The target was the large ribosomal subunit protein uL29 from Pseudomonadota.

Target sequence: MKASELRGKDAAGLNQELSELLKAQFSLRMQKATQQLQNTSQLKKVRKDIARVQTVLTQKANAK

Starting antibody Fv (chains H: and L:, each numbered sequentially; target residues carry no prefix): VH: QVQLQQPGAELVMPGASVKLSCKASGYTFTDYFMHWVKQRPGEGLEWIGEIFPNGGNKNDNQKFKGKATLTVDKSSSTAYMQLSSLTSEDSAVYYCARGDNDDYEIITMVYWGQGTSVTVSS VL: DIQMTQSPSSLSASLGGKVTITCKASQDIDKELAWYQHKPGKGPRLLIHYSSKLQPGIPSRFSGSGSGRDYSFSISNLEPVDIATYYCLQVFGDDTFGAGTKLELK

Modelled complex:
């Protein structure tokens, strides 16, 4: 997910993205805990996307 | 300008613990991953783990499980790595490094501290 | 874990020359690879990210390319300041450095 697409969203759109990413993270953590997750790079990808959304939210809140 | 300040050296006894610090300035500390990297004398770079200060999400290299513990103090903009049960294998330079989310495709370490040289001696 | 095989381990080259360093990943890493310069007593310096994208302030004589498992990094018009050890880093999975390439001048 590109940061430029995220910066084009308002805070409501970003919080919607964050909600979907947190749901995905929960599902992947469940799969890992039950040894059903075959590709752990998916967890890294979701973790990085969550961080990008959180960073953009803070940057928008601090913009002057 | 982004700065990561690390102490230059630590001399520690075998079996003890040490808590290495990385004080961040010039950016919003809670918005970026902080990474830690080890380099033993004459050897290459080795990734230890990462922590996202907002919420404390961590991912550690399994090789360092039980050895390295990553934490942050958001109020002081400082990342920490605690190394436990020190042996001579832990004598190394330890770097902190921050990712950069401002470039759309950067998911790697961009800004680096100068490193802390840890010497484990009796 | 994704292994990175970096070649060569060391290199000797002349001022003004060109060198090429390679990294091969144990699986497809979708260009999620960076190149670092490391000099003793300093923190590593990011040169290139996403296989080929040059960081701001890095001279254009540094370049990178590759996709899939196979990546290369080149320095043209070598200068004395380029004496360093160079590392690739894959960031597709849990980060893994290549073993490094020590560059010396003849």
């Amino acid at each position: 997910m590109k940061a430029s697409e995220l910066r084009g969203k308002d805070a409501a759109g970003l919080n919607q993205e964050l909600s979907e990413l947190l749901k995905a993270q929960f599902s992947l953590r469940m799969q890992k805990a039950t040894q059903q997750l075959q590709n752990t790079s998916q967890l890294k990808k979701v973790r990085k996307d969550i961080a990008r959304v959180q960073t953009v939210l803070t940057q928008k809140a601090n913009a002057k | 300008q982004v700065q990561l300040q690390q102490p230059g050296a630590e001399l520690v006894m075998p079996g003890a613990s040490v808590k290495l610090s990385c004080k961040a300035s010039g950016y919003t500390f809670t918005d970026y991953f902080m990474h830690w990297v080890k380099q033993r004398p004459g050897e290459g770079l080795e990734w230890i783990g990462e922590i996202f200060p907002n919420g404390g999400n961590k991912n550690d290299n399994q090789k360092f499980k039980g050895k390295a513990t990553l934490t942050v103090d958001k109020s002081s903009s400082t990342a920490y790595m605690q190394l436990s049960s020190l042996t001579s294998e832990d004598s190394a330079v330890y770097y902190c490094a921050r990712g950069d989310n401002d470039d759309y495709e950067i998911i790697t370490m961009v800004y680096w501290g100068q490193g802390t040289s840890v010497t484990v001696s009796s | 874990d994704i292994q990175m095989t970096q070649s060569p381990s060391s290199l000797s080259a002349s001022l003004g020359g060109k060198v090429t360093i390679t990294c091969k990943a144990s699986q497809d890493i979708d260009k999620e690879l960076a190149w670092y310069q490391h000099k003793p007593g300093k923190g590593p310096r990011l040169l290139i990210h996403y296989s080929s994208k040059l960081q701001p302030g890095i001279p254009s004589r540094f370049s990178g390319s590759g996709s899939g498992r196979d990546y290369s990094f080149s320095i043209s018009n070598l200068e004395p300041v380029d004496i360093a050890t160079y590392y690739c880093l894959q960031v597709f999975g849990d980060d893994t450095f290549g073993a490094g390439t020590k560059l010396e001048l003849k």

All structures and binding effects described here were computed rather than measured.

## Trial 1: H:D31I and H:F33L

With H:D31I and H:F33L, the binder was predicted to hold the target less firmly than the starting design. Both positions lie in CDR-H1. H:D31 had made a backbone hydrogen bond to T55 and rested against T55 and T58, while the H:F33 ring covered R47 and A51. The variant could not be placed reliably on the target, so there were no new contacts to interpret and neither substitution could be singled out.

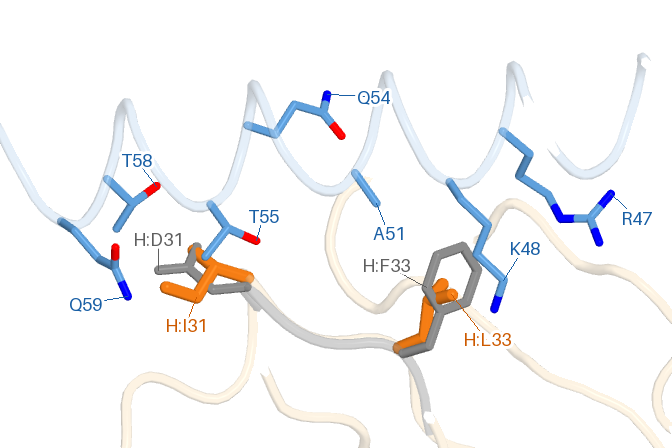
H:D31I and H:F33L laid onto the earlier pose near R47, A51, T55 and T58, with old side chains gray, new ones orange and target residues blue. Only one of the repeated predictions is pictured each time, with dashes for its possible hydrogen bonds; the discussion ignores those that don't recur across predictions.

## Trial 2: H:D31E, H:N57M and L:G93S

As for H:D31E, H:N57M and L:G93S together, modelled binding was far tighter, and this variant became the incumbent. The longer H:E31 still lay against T55 and reached Q59 with a hydrogen bond. In CDR-H2, position 57 exchanged a hydrogen bond to R29 for packing against R47 and I50, whose aliphatic portions suit a flexible, nonpolar methionine. In CDR-L3, L:S93 kept the backbone bond to K44 and added a hydrogen bond to T40.

Elsewhere, L:D94 gained a salt bridge with R47, H:N54 bonded to the backbone of Q54, and H:F52 lost contact with Q54. This trial alone could not apportion the credit.

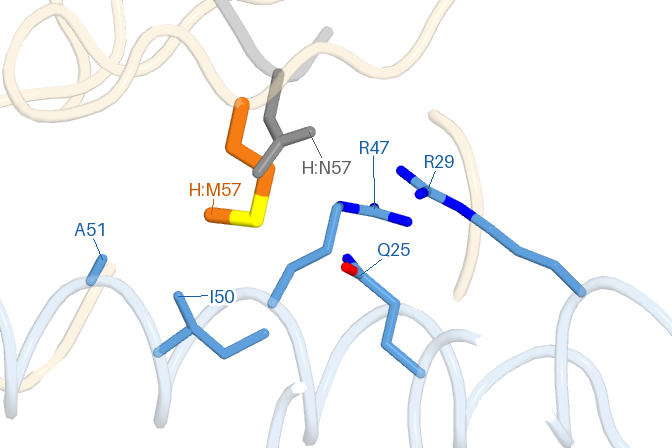
H:N57M with target residues R29, R47 and I50.

## Trial 3: H:F52H

The H:F52H variant was predicted to be a far worse binder than the incumbent. The phenyl ring in CDR-H2 had sat on A51, whose small side chain lets a flat hydrophobic group approach the helix closely. Histidine is smaller and more polar, and probably covered that patch poorly, although no dependable bound model emerged to show this.

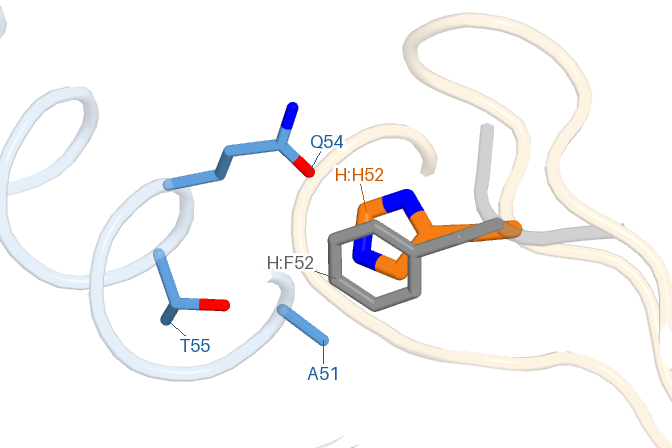
H:F52H beside target residues A51, Q54 and T55.

## Trial 4: H:N54L and L:F92H

With H:N54L and L:F92H, the binder was expected to grip the target more firmly, and both were carried forward. H:N54, in CDR-H2, had hydrogen-bonded to T58 and the Q54 backbone, whereas leucine simply packed against Q54. Exposed hydrogen bonds compete with water, so trading them for nonpolar contact may have paid. In CDR-L3, L:H92 lay against S41 as phenylalanine had, and its contribution could not be separated from the leucine's.

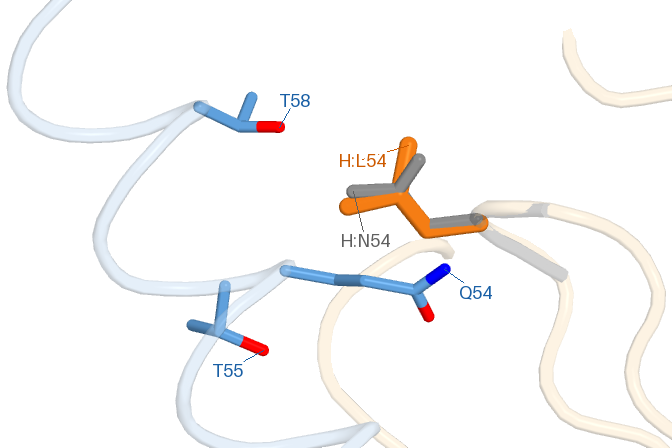
H:N54L alongside Q54, T55 and T58 of the target.

## Trial 5: H:D102L

For H:D102L, computed binding was tighter, giving a new incumbent. This CDR-H3 aspartate had paired with R7 in the starting design, but by now made only a backbone hydrogen bond to R52. Leucine preserved that bond and added packing on A51. Its neighbours also engaged, H:D103 forming a salt bridge with R7 and H:Y104 a backbone hydrogen bond to R52. The gain belonged to this substitution, and plausibly came from better coverage of A51 and a better-seated loop.

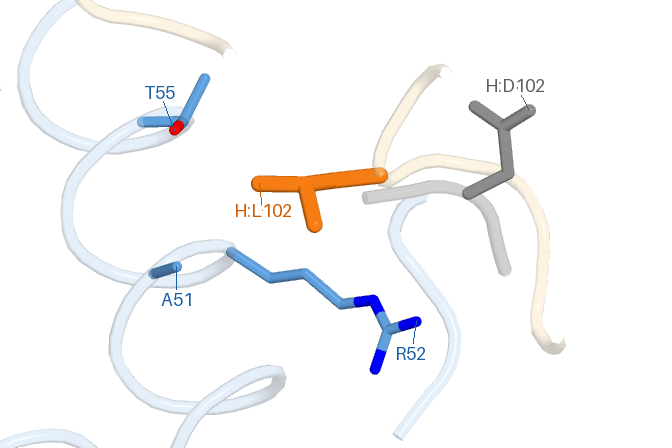
H:D102L with target residues A51, R52 and T55.

## Trial 6: H:F33N, H:E105N and H:I107V

The variant carrying H:F33N, H:E105N and H:I107V was modelled as a far worse binder. In the incumbent, H:F33 lay across K48 and A51, while in CDR-H3 H:I107 leaned on K48 and H:E105 only grazed R52. No trustworthy pose was obtained. Replacing an interface ring with a small polar amide seemed the likeliest cause, but that substitution was not isolated.

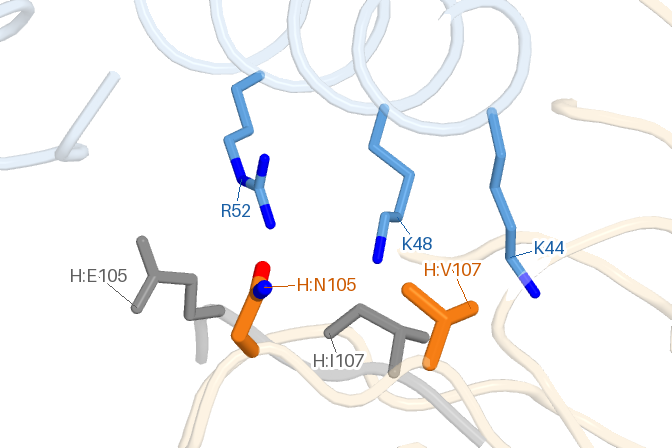
H:E105N and H:I107V laid onto the earlier pose, with target residues K44, K48 and R52.

## Trial 7: H:E50R and H:E105Q

With H:E50R and H:E105Q, the predicted hold on the target was far weaker. H:E50, in CDR-H2, had formed a salt bridge with R47, and an arginine there would set one positive charge against another. That repulsion was a more probable explanation than neutralizing H:E105, which scarcely reached R52. The variant's placement was too uncertain to confirm it.

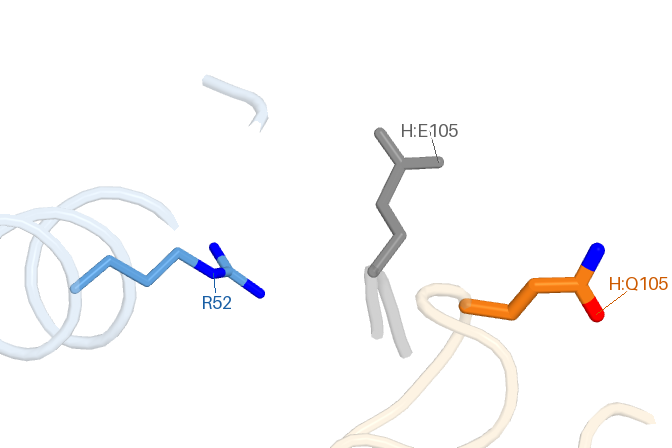
H:E105Q superimposed on the earlier pose near target residue R52.

## Trial 8: H:E31I, H:M57E and H:D103V

As for H:E31I, H:M57E and H:D103V, modelled binding was far looser. H:I31 contacted T55 and T58, with a backbone bond to T55, but lost the hydrogen bond to Q59. H:E57 left R47 and I50 for a hydrogen bond to Q25 and a salt bridge with R29. H:V103 gave up the R7 salt bridge and found no stable partner.

The disturbance spread: H:F33 lost K48, and H:L102 moved from A51 and R52 to T55, while H:F52 picked up Q54 and H:N101 bonded to T55. The new interactions apparently did not repay the losses, although no single substitution could be blamed.

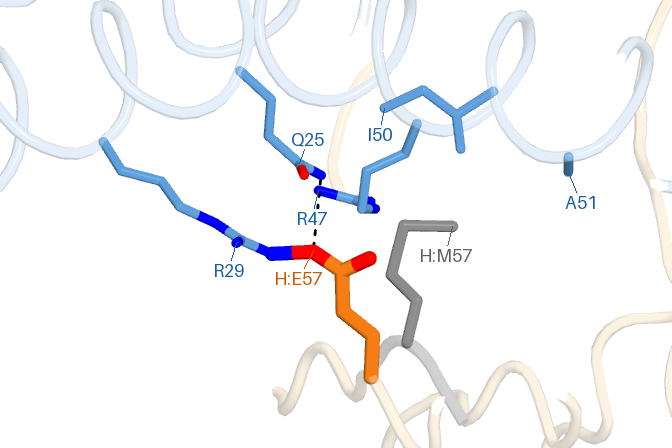
H:M57E among target residues Q25, R29, R47 and I50.

## Trial 9: L:V91D

The L:V91D variant was computed to be a worse binder than the incumbent. This CDR-L3 position exchanged its backbone hydrogen bond to K44 for salt bridges with K44 and K48, and H:F33 ceased to pack against K48. Stripping water from a carboxylate is costly, and that cost, along with the lost contacts, may have outweighed the attraction to the lysines.

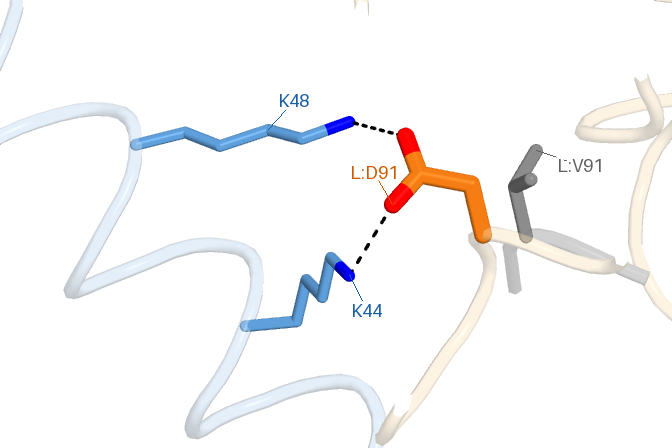
L:V91D with target lysines K44 and K48.

## Trial 10: L:S93G

With L:S93G, the binder was predicted to hold the target about as firmly, and the incumbent kept its serine. Reverting to glycine removed the hydrogen bond to T40 but preserved the backbone bond to K44. The hydroxyl therefore seemed dispensable, suggesting that the gain in trial 2 owed more to one or both heavy-chain substitutions.

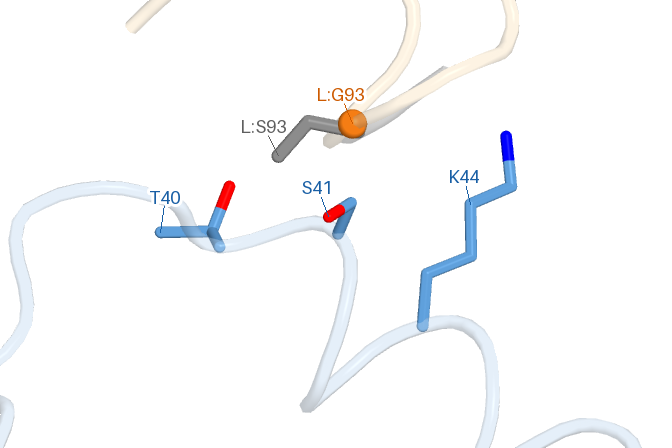
L:S93G near target residues T40, S41 and K44.

## Trial 11: H:Y104N and L:V91D

For H:Y104N with L:V91D, expected binding was much like the incumbent's, and neither was retained. H:N104 made the same backbone bond to R52 as tyrosine, an interaction that needs no ring. This time L:D91 kept its backbone bond to K44 and formed a salt bridge with K44 alone. Leaving K48 undisturbed might explain the milder result than in trial 9, but the contacts did not reveal how H:Y104N would bring that about.

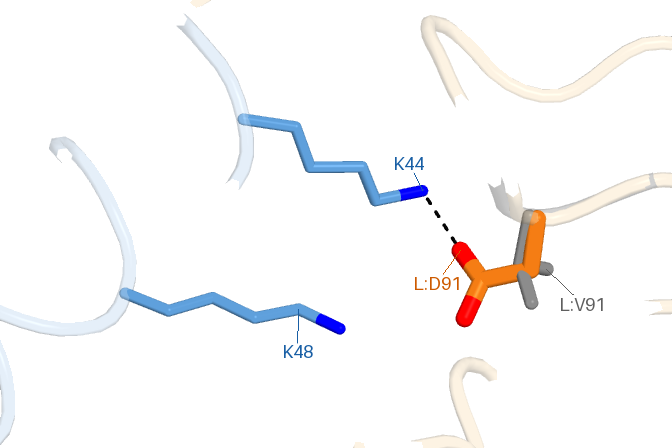
L:V91D beside K44 and K48 of the target.

## Trial 12: H:G99A

The H:G99A variant was predicted to be a worse binder than the incumbent. Neither residue, at the base of CDR-H3, touched the target consistently, so the effect was presumably indirect. H:L102 shifted from A51 to T55, and H:N101 gained a backbone bond to R52. Glycine permits conformations and close packing that alanine resists, and may have let the loop deliver H:L102 to A51.

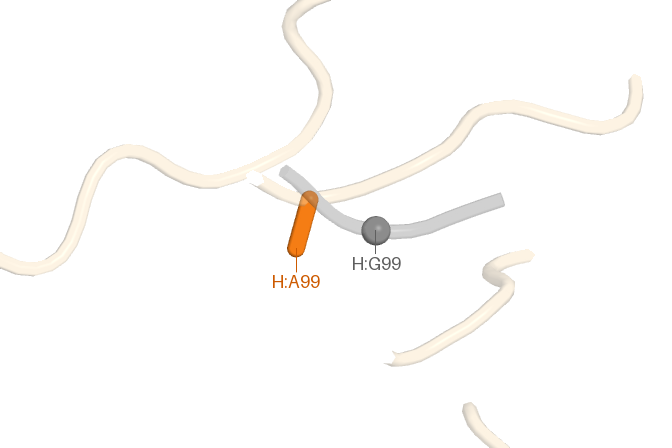
H:G99A, with no target residue close enough to be drawn.

## Trial 13: L:S93T

With L:S93T, the modelled grip was about as firm, and serine stayed. Threonine replaced the hydrogen bond to T40 with packing against T40 and S41. Like glycine and serine, it kept the backbone bond to K44, which probably mattered more than the choice among these small residues.

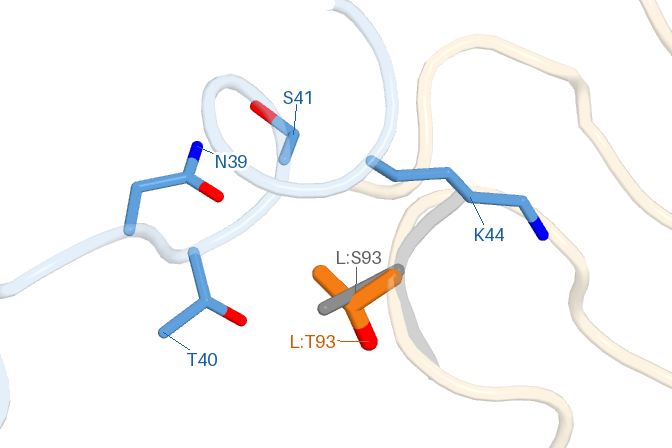
L:S93T with target residues N39, T40, S41 and K44.

## Trial 14: L:H92I

As for L:H92I, computed binding was about equal to the incumbent's, and histidine remained. The ring had rested on S41, whereas isoleucine only brushed S41 and K44. Loosening this contact had no evident cost, so it seemed to contribute little.

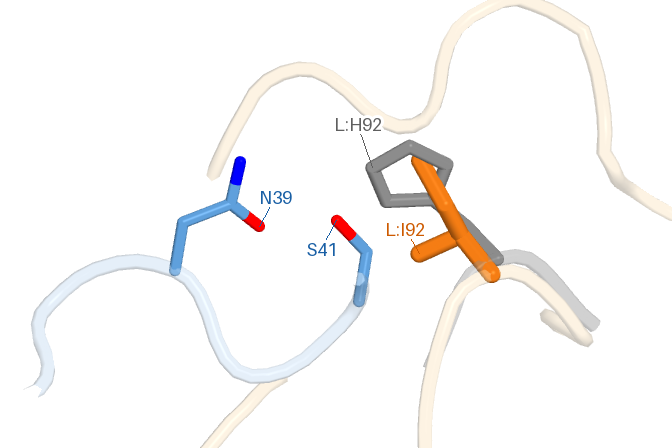
L:H92I near target residues N39 and S41.

## Trial 15: H:I107V

The H:I107V variant was predicted to be about as good a binder as the incumbent, and was not adopted. The shorter valine still reached K48, and H:E105 gained a backbone bond to R52. Since this substitution was tolerated alone, the large loss in trial 6 more likely arose from H:F33N, H:E105N or the combination.

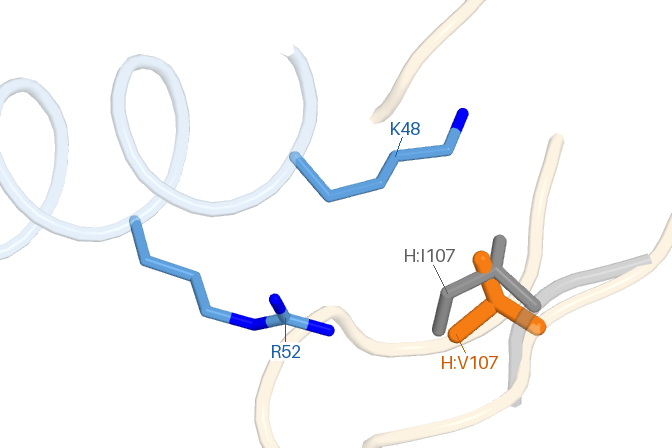
H:I107V with target residues K48 and R52.

## The resulting design

The best design was that of trial 5, carrying H:D31E, H:N54L, H:N57M, H:D102L, L:F92H and L:G93S. It was predicted to bind far better than the start, and its interface was modelled with confidence.

Final sequences: VH: QVQLQQPGAELVMPGASVKLSCKASGYTFTEYFMHWVKQRPGEGLEWIGEIFPLGGMKNDNQKFKGKATLTVDKSSSTAYMQLSSLTSEDSAVYYCARGDNLDYEIITMVYWGQGTSVTVSS VL: DIQMTQSPSSLSASLGGKVTITCKASQDIDKELAWYQHKPGKGPRLLIHYSSKLQPGIPSRFSGSGSGRDYSFSISNLEPVDIATYYCLQVHSDDTFGAGTKLELK

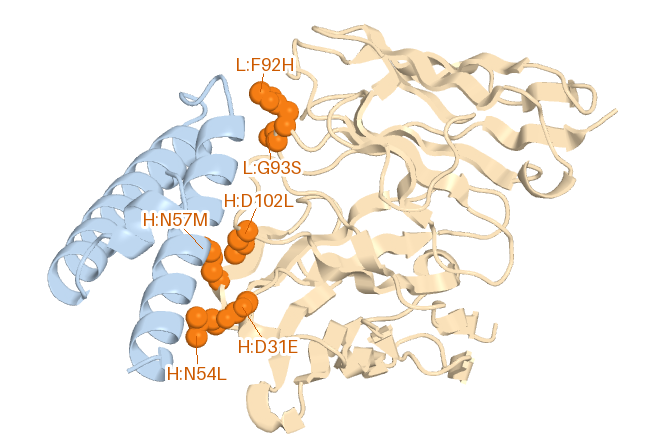
The whole final complex, with the target pale blue, the binder pale orange and side chains that differ from the start as orange spheres.

## What the target wants

The predictions favored nonpolar side chains against the helical surface around A51: phenylalanines at H:33 and H:52 and leucine at H:102, apparently positioned with help from H:G99. Around these, H:M57 covered R47 and I50, H:L54 met Q54, and H:E31 bonded to Q59, although each arrived alongside other substitutions. Isoleucine or valine at H:107 served against K48.

The favored design also matched basic residues with acids, pairing H:E50 and L:D94 with R47, L:D95 with K44, and H:D103 with R7. Positions L:92 and L:93 tolerated the alternatives tried.

The predictions argued against histidine at H:52, alanine at H:99 and aspartate at L:91 on its own. Less directly, they discouraged removing the H:F33 ring, reversing the charge of H:E50, and placing isoleucine at H:31, glutamate at H:57 or valine at H:103. Despite the basic target surface, new salt bridges did not improve predicted binding when they came at the expense of existing packing.